Side-chain replacements in a minibinder against ApaG

The target is the Co2+/Mg2+ efflux protein ApaG from Roseateles: MANPQIKCTVLVQVLPEQTDAQQGVHAFSYQITLENTGDIAAQVIARHWHITDARGFEQTVDGLALVGHQPLLAPGQKFQYSSWAQIATPQGSMHGRLLCVTEEAEIFYTEIPEFMLADSGALH

The starting design is an 88-residue helical minibinder: SEVEEIIEVSLTYIKIAILDERKGGGDPFAKKVMKKLAKKLEKKGLNVSFLEDPSLSVEEQLRKLIEEVKKAGINTSELEKALYQNRN

Structure prediction before any mutation:
Amino acid sequence: MANPQIKCTVLVQVLPEQTDAQQGVHAFSYQITLENTGDIAAQVIARHWHITDARGFEQTVDGLALVGHQPLLAPGQKFQYSSWAQIATPQGSMHGRLLCVTEEAEIFYTEIPEFMLADSGALH
Amino acid sequence: SEVEEIIEVSLTYIKIAILDERKGGGDPFAKKVMKKLAKKLEKKGLNVSFLEDPSLSVEEQLRKLIEEVKKAGINTSELEKALYQNRN
Repeated sequence: MANPQIKCTVLVQVLPEQTDAQQGVHAFSYQITLENTGDIAAQVIARHWHITDARGFEQTVDGLALVGHQPLLAPGQKFQYSSWAQIATPQGSMHGRLLCVTEEAEIFYTEIPEFMLADSGALH
Repeated sequence: SEVEEIIEVSLTYIKIAILDERKGGGDPFAKKVMKKLAKKLEKKGLNVSFLEDPSLSVEEQLRKLIEEVKKAGINTSELEKALYQNRN
């Protein structure tokens, strides 16, 4: 019996050049690092994000994974990518999941717990 | 449900395959997994032999999957949106 598992870590940075507070545009990059910590090869094929700004306005992003790729990760392999999000407030959050399938056609989701879209300097 | 998850994965791979045809490529891992998914769907009572038919285009396979899912009484609204978006 296979034990599929993909670990996800997230780093967030504000994008000041793509941010325009007068227009209500606050941009953030996020870097996702995926690692197959399980014992079976798995492919990441779709992504589902929920993005919430500080006023509670929600957006969803659903699409094929990931920056034009469907990474196939053997046990121990990593894949890293960056993307960006735009919200109407200086702070917000994201959470989501990645749709994954093993080489034995076992389907699972990798949950990505809520992370903040914020200027990390303001938190110190 | 398990059937709905298998259909979601199958649809996702079909979307990937449509884009890959535009690039002239293919994904051997996806093809192997789709064969196993089709067998799982057949065990659940769906007729999906067309997913393994090499004479059909990927777009034809998508249309047939939507028809089979409708016959099984499964909501196809998201599947149909994917079909029309891919036909641009």

The site on the target is a largely hydrophobic strand surface formed by Ile45, Ala46, Leu64, Leu99, Val101, Ala105 and Ile107. Around it lie Gln43, Thr102 and Tyr109, also in strands, and the loop residues Ala65, Gln70, Leu72, Glu103 and Glu104. The starting binder covers it with its first two helices. All structures and effects on binding here are computed, and none is measured. Each mutant is made from the running best, initially the starting design, and compared with it. Replacements always refer to the binder.

Tyr13His/Lys40Val is predicted to bind far more weakly. In the starting design, Tyr13 of the first helix hydrogen-bonds to target Gln43 and packs against it, Ile45 and Val101. Lys40 of the second helix lies on target Ala105 and hydrogen-bonds to its backbone. Histidine is smaller and more polar than tyrosine, and valine cannot donate that bond, but the mutant has no reliable pose in which to check either effect.

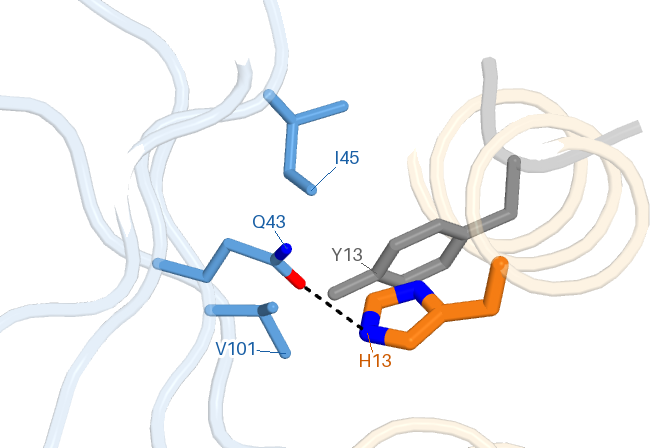
Tyr13His beside target Gln43, Ile45 and Val101, with the old side chain gray, the new one orange and the target's residues blue. These views use one predicted model apiece and draw its polar contacts as dashes; the text goes by what most predictions agree on, which may be fewer bonds.

Tyr13Glu/Lys23Leu is expected to be a much weaker binder. Again the binder cannot be placed with confidence. Lys23, at the end of the first helix, has no steady target contact in the starting design, whereas Glu13 puts a carboxylate where a ring covered target Ile45 and Val101. Burying that charge is a plausible cost, though it is not tested alone.

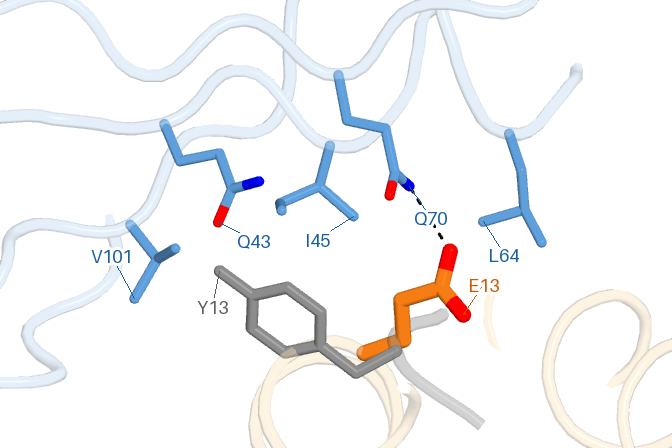
Tyr13Glu with target Gln43, Ile45, Leu64, Gln70 and Val101.

Asp27Ser/Lys40Glu is computed to be strongly unfavorable. Ser27, in the binder's loop, keeps the hydrogen bond that aspartate made to target Gln43. Glu40 loses touch with the target, and binder Lys36 loses its bond to the backbone of target Glu103. The visible damage is thus along the second helix, where added negative charge may suit the target's acidic loop poorly.

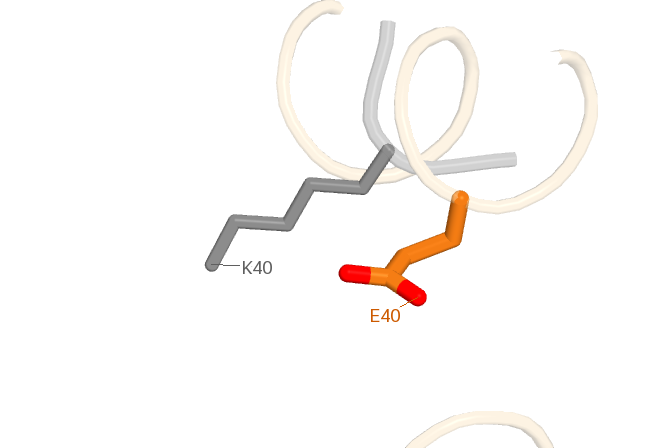
Lys40Glu, with the old binder laid onto the new pose and no target residue near enough to draw.

Phe29Tyr/Lys40Tyr is predicted to bind far worse. Tyr29, early in the second helix, keeps phenylalanine's packing on target Gln43, Leu72 and Glu103 and adds hydrogen bonds to the backbone of Val101, Thr102 and Glu103. Tyr40 gives up lysine's hold on target Ala105. Extra hydrogen bonds evidently do not ensure a better prediction, and either replacement could be responsible.

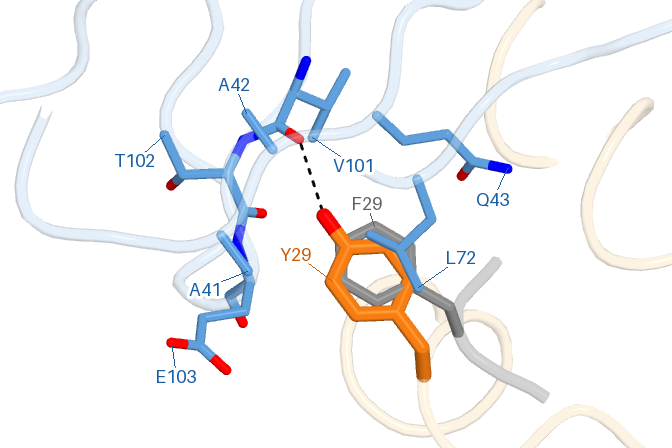
Phe29Tyr among target Gln43, Leu72, Val101, Thr102 and Glu103.

Ile6Trp/Val33Asn is expected to be a far weaker binder. Trp6 in the first helix rests on target Ile107, as isoleucine did. In the second helix, Asn33 keeps valine's contact with target Ala105 but trades packing on Val101 and Glu103 for a hydrogen bond to the Thr102 backbone. Binder Lys40 gains a salt bridge to target Glu106, while binder Tyr13 stops packing on Gln43. These mixed changes do not single out a cause.

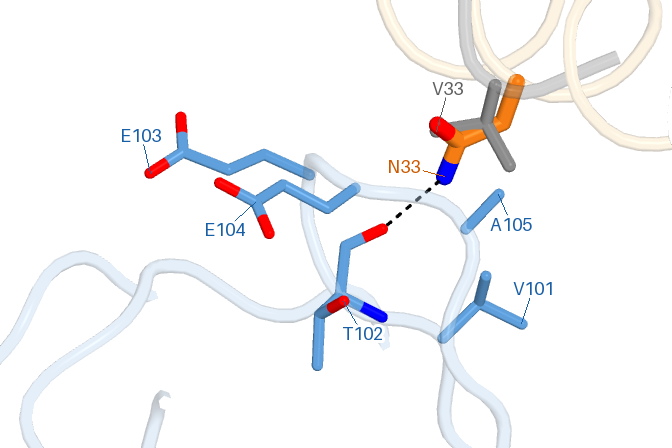
Val33Asn against the target stretch from Val101 to Ala105.

Phe29Val alone is predicted to bind more weakly. Valine still reaches target Leu72 but no longer Gln43 or Glu103, and binder Tyr13 also loses its packing on Gln43. A short branched side chain seems unable to span the surface that the flat ring covers.

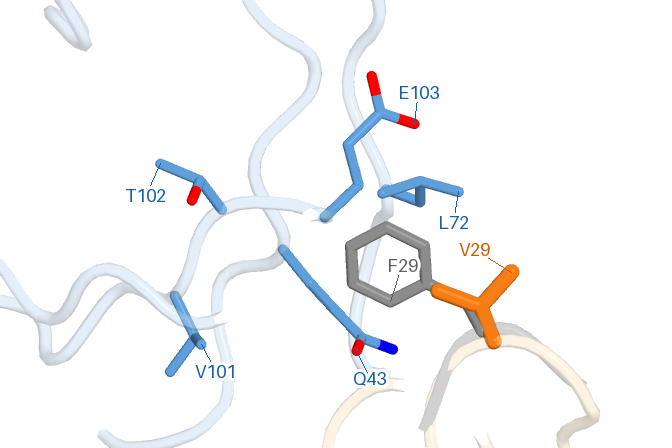
Phe29Val with target Gln43, Leu72 and Glu103.

Phe29His/Val33Ser is computed to be favorable and becomes the running best. His29 retains only target Leu72, and Ser33 merely grazes Ala105, so both sites lose packing. The pose shifts, however. Binder Glu8 and Thr12 settle on target Ile107 and binder Ile18 reaches Leu64, while Glu8 leaves target Leu99 and Val9 leaves both Leu99 and Ile45. The gain may come from this reseating of the first helix.

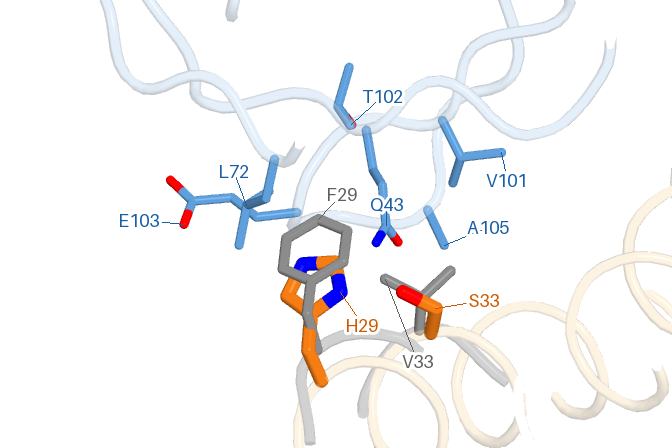
Phe29His/Val33Ser with target Gln43, Leu72, Val101, Glu103 and Ala105.

Lys15Arg/Lys36Glu is predicted to bind much more weakly, and it adopts a different pose. Lys15 of the first helix lay on target Leu64, whereas Arg15 packs on Gln43 and Ile45 and hydrogen-bonds to Gln43 and Gln70. Lys36 packed on target Glu104 and Ala105 and formed a salt bridge with Glu104, while Glu36 has no lasting contact. Repulsion between the glutamates could explain the displacement, but the arginine may contribute too.

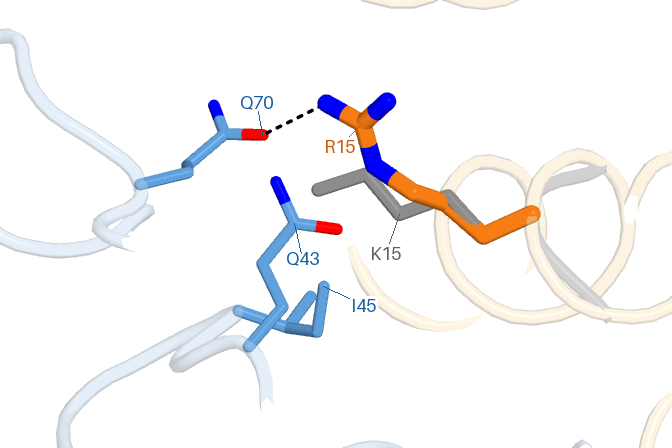
Lys15Arg near target Gln43, Ile45 and Gln70, with the old binder laid onto the new pose.

Leu19Arg is computed to be highly unfavorable. In the running best, Leu19, late in the first helix, nestles against target Ile45, Leu64 and Gln70. With arginine there is no dependable pose. A bulky charged group is probably hard to accommodate on this mostly nonpolar patch.

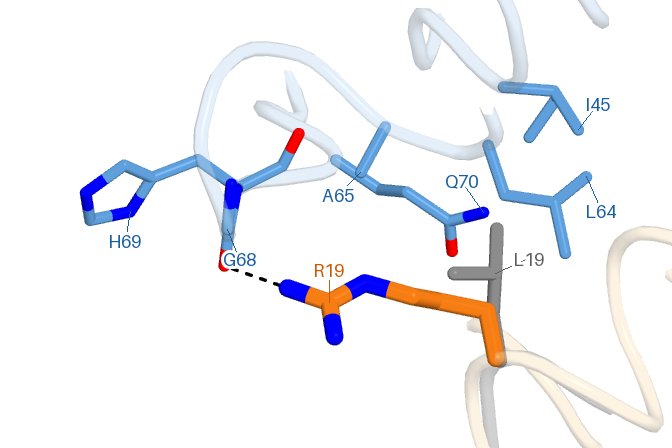
Leu19Arg with target Ile45, Leu64, Ala65 and Gln70.

Ile16Thr/Gln85Trp is predicted to bind much worse. Ile16 of the first helix packed on target Ile45, which the smaller, more polar threonine only brushes. Trp85 in the fourth helix reaches target Asp62, where glutamine had no steady partner. Binder Leu19 gains target Ala65, but binder Lys23 loses the hydrogen bond it makes to Gln70 in the running best. Poorer cover of Ile45 is one possible cause, and the new peripheral contact does not rescue the pair.

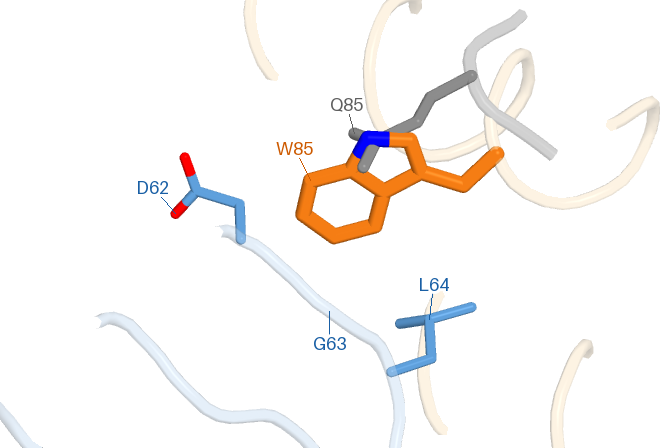
Gln85Trp beside target Asp62, Gly63 and Leu64.

Lys15Arg/Lys40Glu is expected to be a much weaker binder. The lysines rested on target Leu64 and Ala105 respectively, and without them no pose is trustworthy. Each replacement has already appeared in another poorly predicted pair, but neither is tested alone, so the blame cannot be divided.

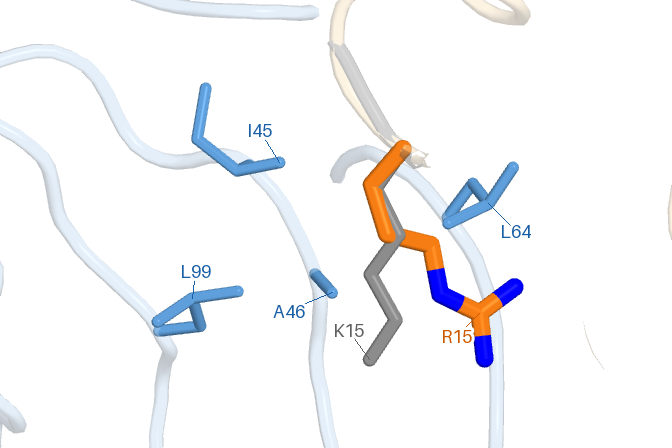
Lys15Arg near target Ile45, Ala46, Leu64 and Leu99, with the mutant laid onto the earlier design's pose.

His29Phe is predicted to bind more tightly and is carried forward. The restored ring packs on target Gln43 and Glu103 as well as Leu72, supporting the idea that this spot suits a broad nonpolar face. The running best now differs from the start only by Val33Ser. The earlier gain from Phe29His/Val33Ser can therefore be assigned to the serine, with histidine a handicap.

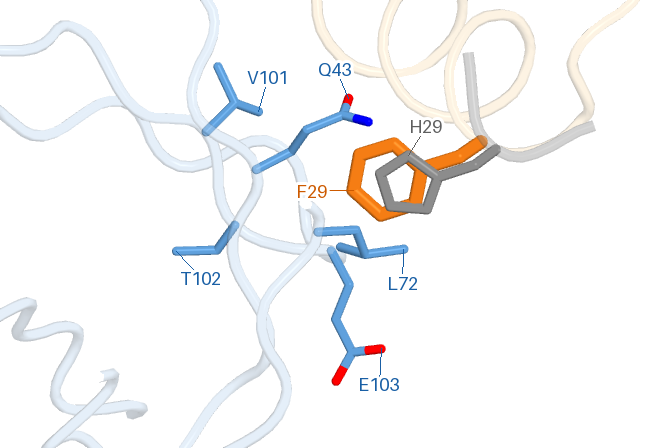
His29Phe with target Gln43, Leu72 and Glu103.

Phe29Asn/Asn86Phe is computed to be very unfavorable, and the binder docks differently. Asn29 abandons the ring's partners and only skims target Glu104, Ala105 and Glu106. In the fourth helix, Asn86 had packed on target Leu64, but Phe86 finds no stable contact. The result fits the other losses of the ring at position 29, although the second replacement may share the cost.

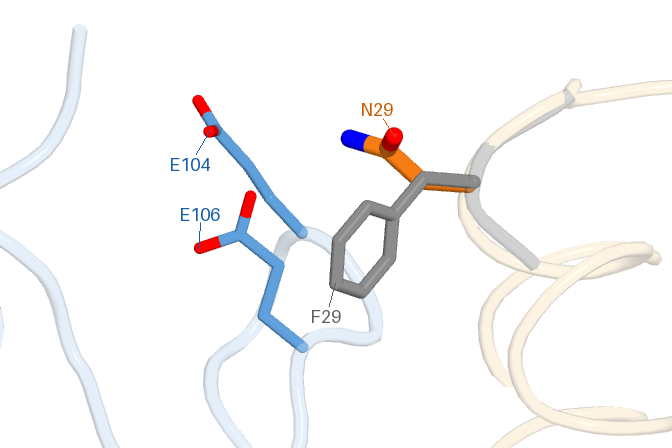
Phe29Asn near target Glu104 and Glu106, with the old binder laid onto the new pose.

Tyr13Phe is predicted to bind about equally well and is not kept. In the current pose, neither side chain has a steady target contact, so the hydroxyl appears dispensable. Tyr13 did touch the target in the starting pose, a reminder that a residue's role needs rechecking once the binder moves.

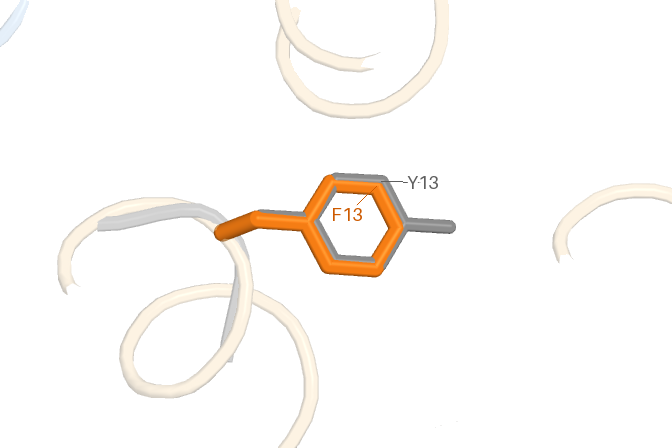
Tyr13Phe, with no target residue near enough to draw.

Leu19Lys is expected to be a weaker binder. Lysine's hydrocarbon stem keeps leucine's contacts with target Ile45, Leu64, Ala65 and Gln70, and its amine hydrogen-bonds to Gln70. Binder Lys23 loses its own bond to that glutamine, so one donor simply replaces another. As with arginine, the likely penalty is charge on a nonpolar patch, apparently milder with the slimmer lysine.

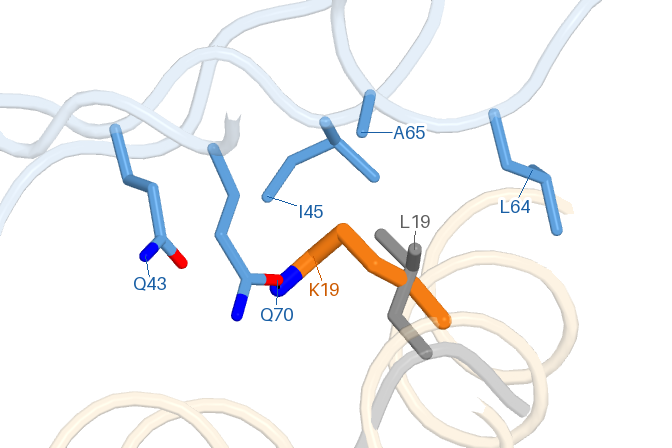
Leu19Lys with target Ile45, Leu64, Ala65 and Gln70.

Val9Thr/Leu19Met is predicted to bind far more weakly. Thr9 in the first helix, like valine, makes only glancing contact with target Ile107. Met19 keeps target Ala65 and Gln70 but lets go of Ile45 and Leu64, and the bond from binder Lys23 to Gln70 disappears. Leucine's branched shape may matter as well as its hydrophobicity, though the polar threonine could also be costly.

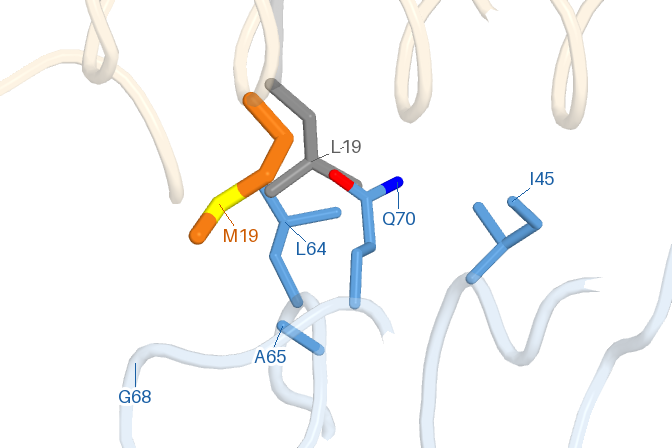
Leu19Met with target Ile45, Leu64, Ala65 and Gln70.

Val9Ile/Ser33Val is predicted to bind better and becomes the running best. Isoleucine's extra carbon turns a glancing contact with target Ile107 into proper packing. Val33 packs on target Val101, Glu103 and Ala105, where serine only grazed Val101 and Ala105. Binder Lys32 gains a salt bridge to target Glu104, while binder Lys40 loses its bond to the Ala105 backbone. Fuller nonpolar packing plausibly explains the gain, but this step does not separate the two replacements.

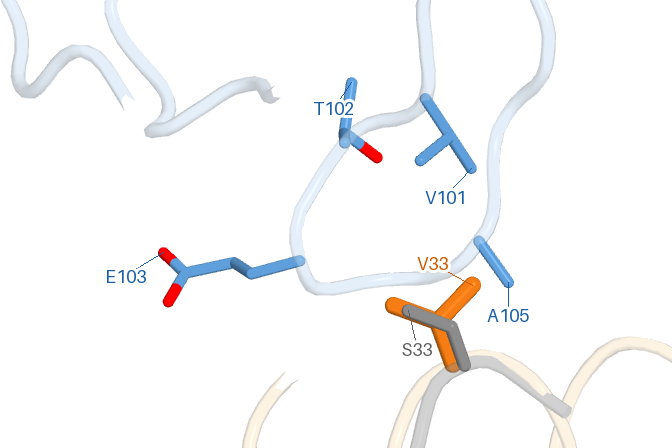
Ser33Val with target Val101, Thr102, Glu103 and Ala105.

Lys15Met is computed to be essentially neutral, and lysine stays. Methionine keeps target Leu64 and adds Ile45 and Ala46 without a predicted benefit. The charge at this position seems unnecessary, and the extra contacts do not translate into a gain.

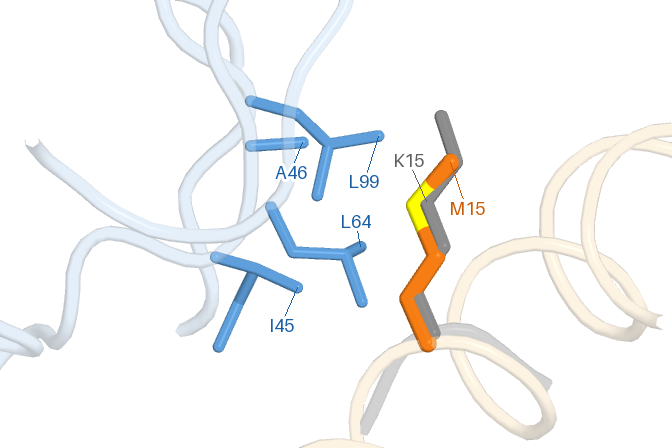
Lys15Met with target Ile45, Ala46, Leu64 and Leu99.

The best design overall is the one made by Val9Ile/Ser33Val: SEVEEIIEISLTYIKIAILDERKGGGDPFAKKVMKKLAKKLEKKGLNVSFLEDPSLSVEEQLRKLIEEVKKAGINTSELEKALYQNRN

Its interface is modelled with confidence, and it is predicted to bind far more tightly than the start. Because positions 29 and 33 have returned to their original residues, the only net replacement is Val9Ile, which therefore accounts for that difference.

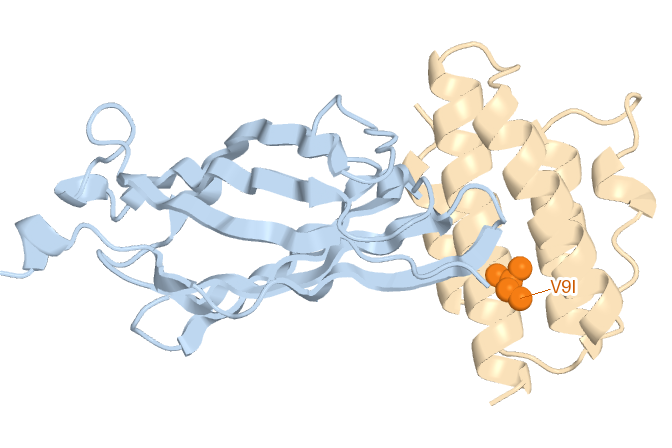
The final complex, with the target pale blue, the binder pale orange and the side chain that differs from the start shown as orange spheres.

Against this target, the predictions favor well-fitted nonpolar side chains at a few binder positions. Position 9 prefers isoleucine to valine against target Ile107, which binder Glu8, Thr12 and Leu37 also cover. Position 19 prefers leucine on target Ile45, Leu64, Ala65 and Gln70, with binder Ile16 beside it on Ile45. Position 29 prefers phenylalanine across target Gln43, Leu72 and Glu103. Position 33 accepts a small residue, either valine packed on target Val101 and Ala105 or serine in the Val9 background.

Around this core, the favored design has binder Lys32 and Lys36 paired with target Glu104, Lys40 on Ala105, Lys23 bonded to Gln70 and Glu8 bonded to Tyr109, although none of these is tested alone. In the later pose, position 13 tolerates phenylalanine and position 15 methionine. The predictions argue against positive charge at 19 and against smaller or more polar residues at 29. Less firmly, since the evidence comes from paired replacements, they argue against glutamate at 36 or 40 near the target's acidic loop, arginine at 15 and threonine at 16.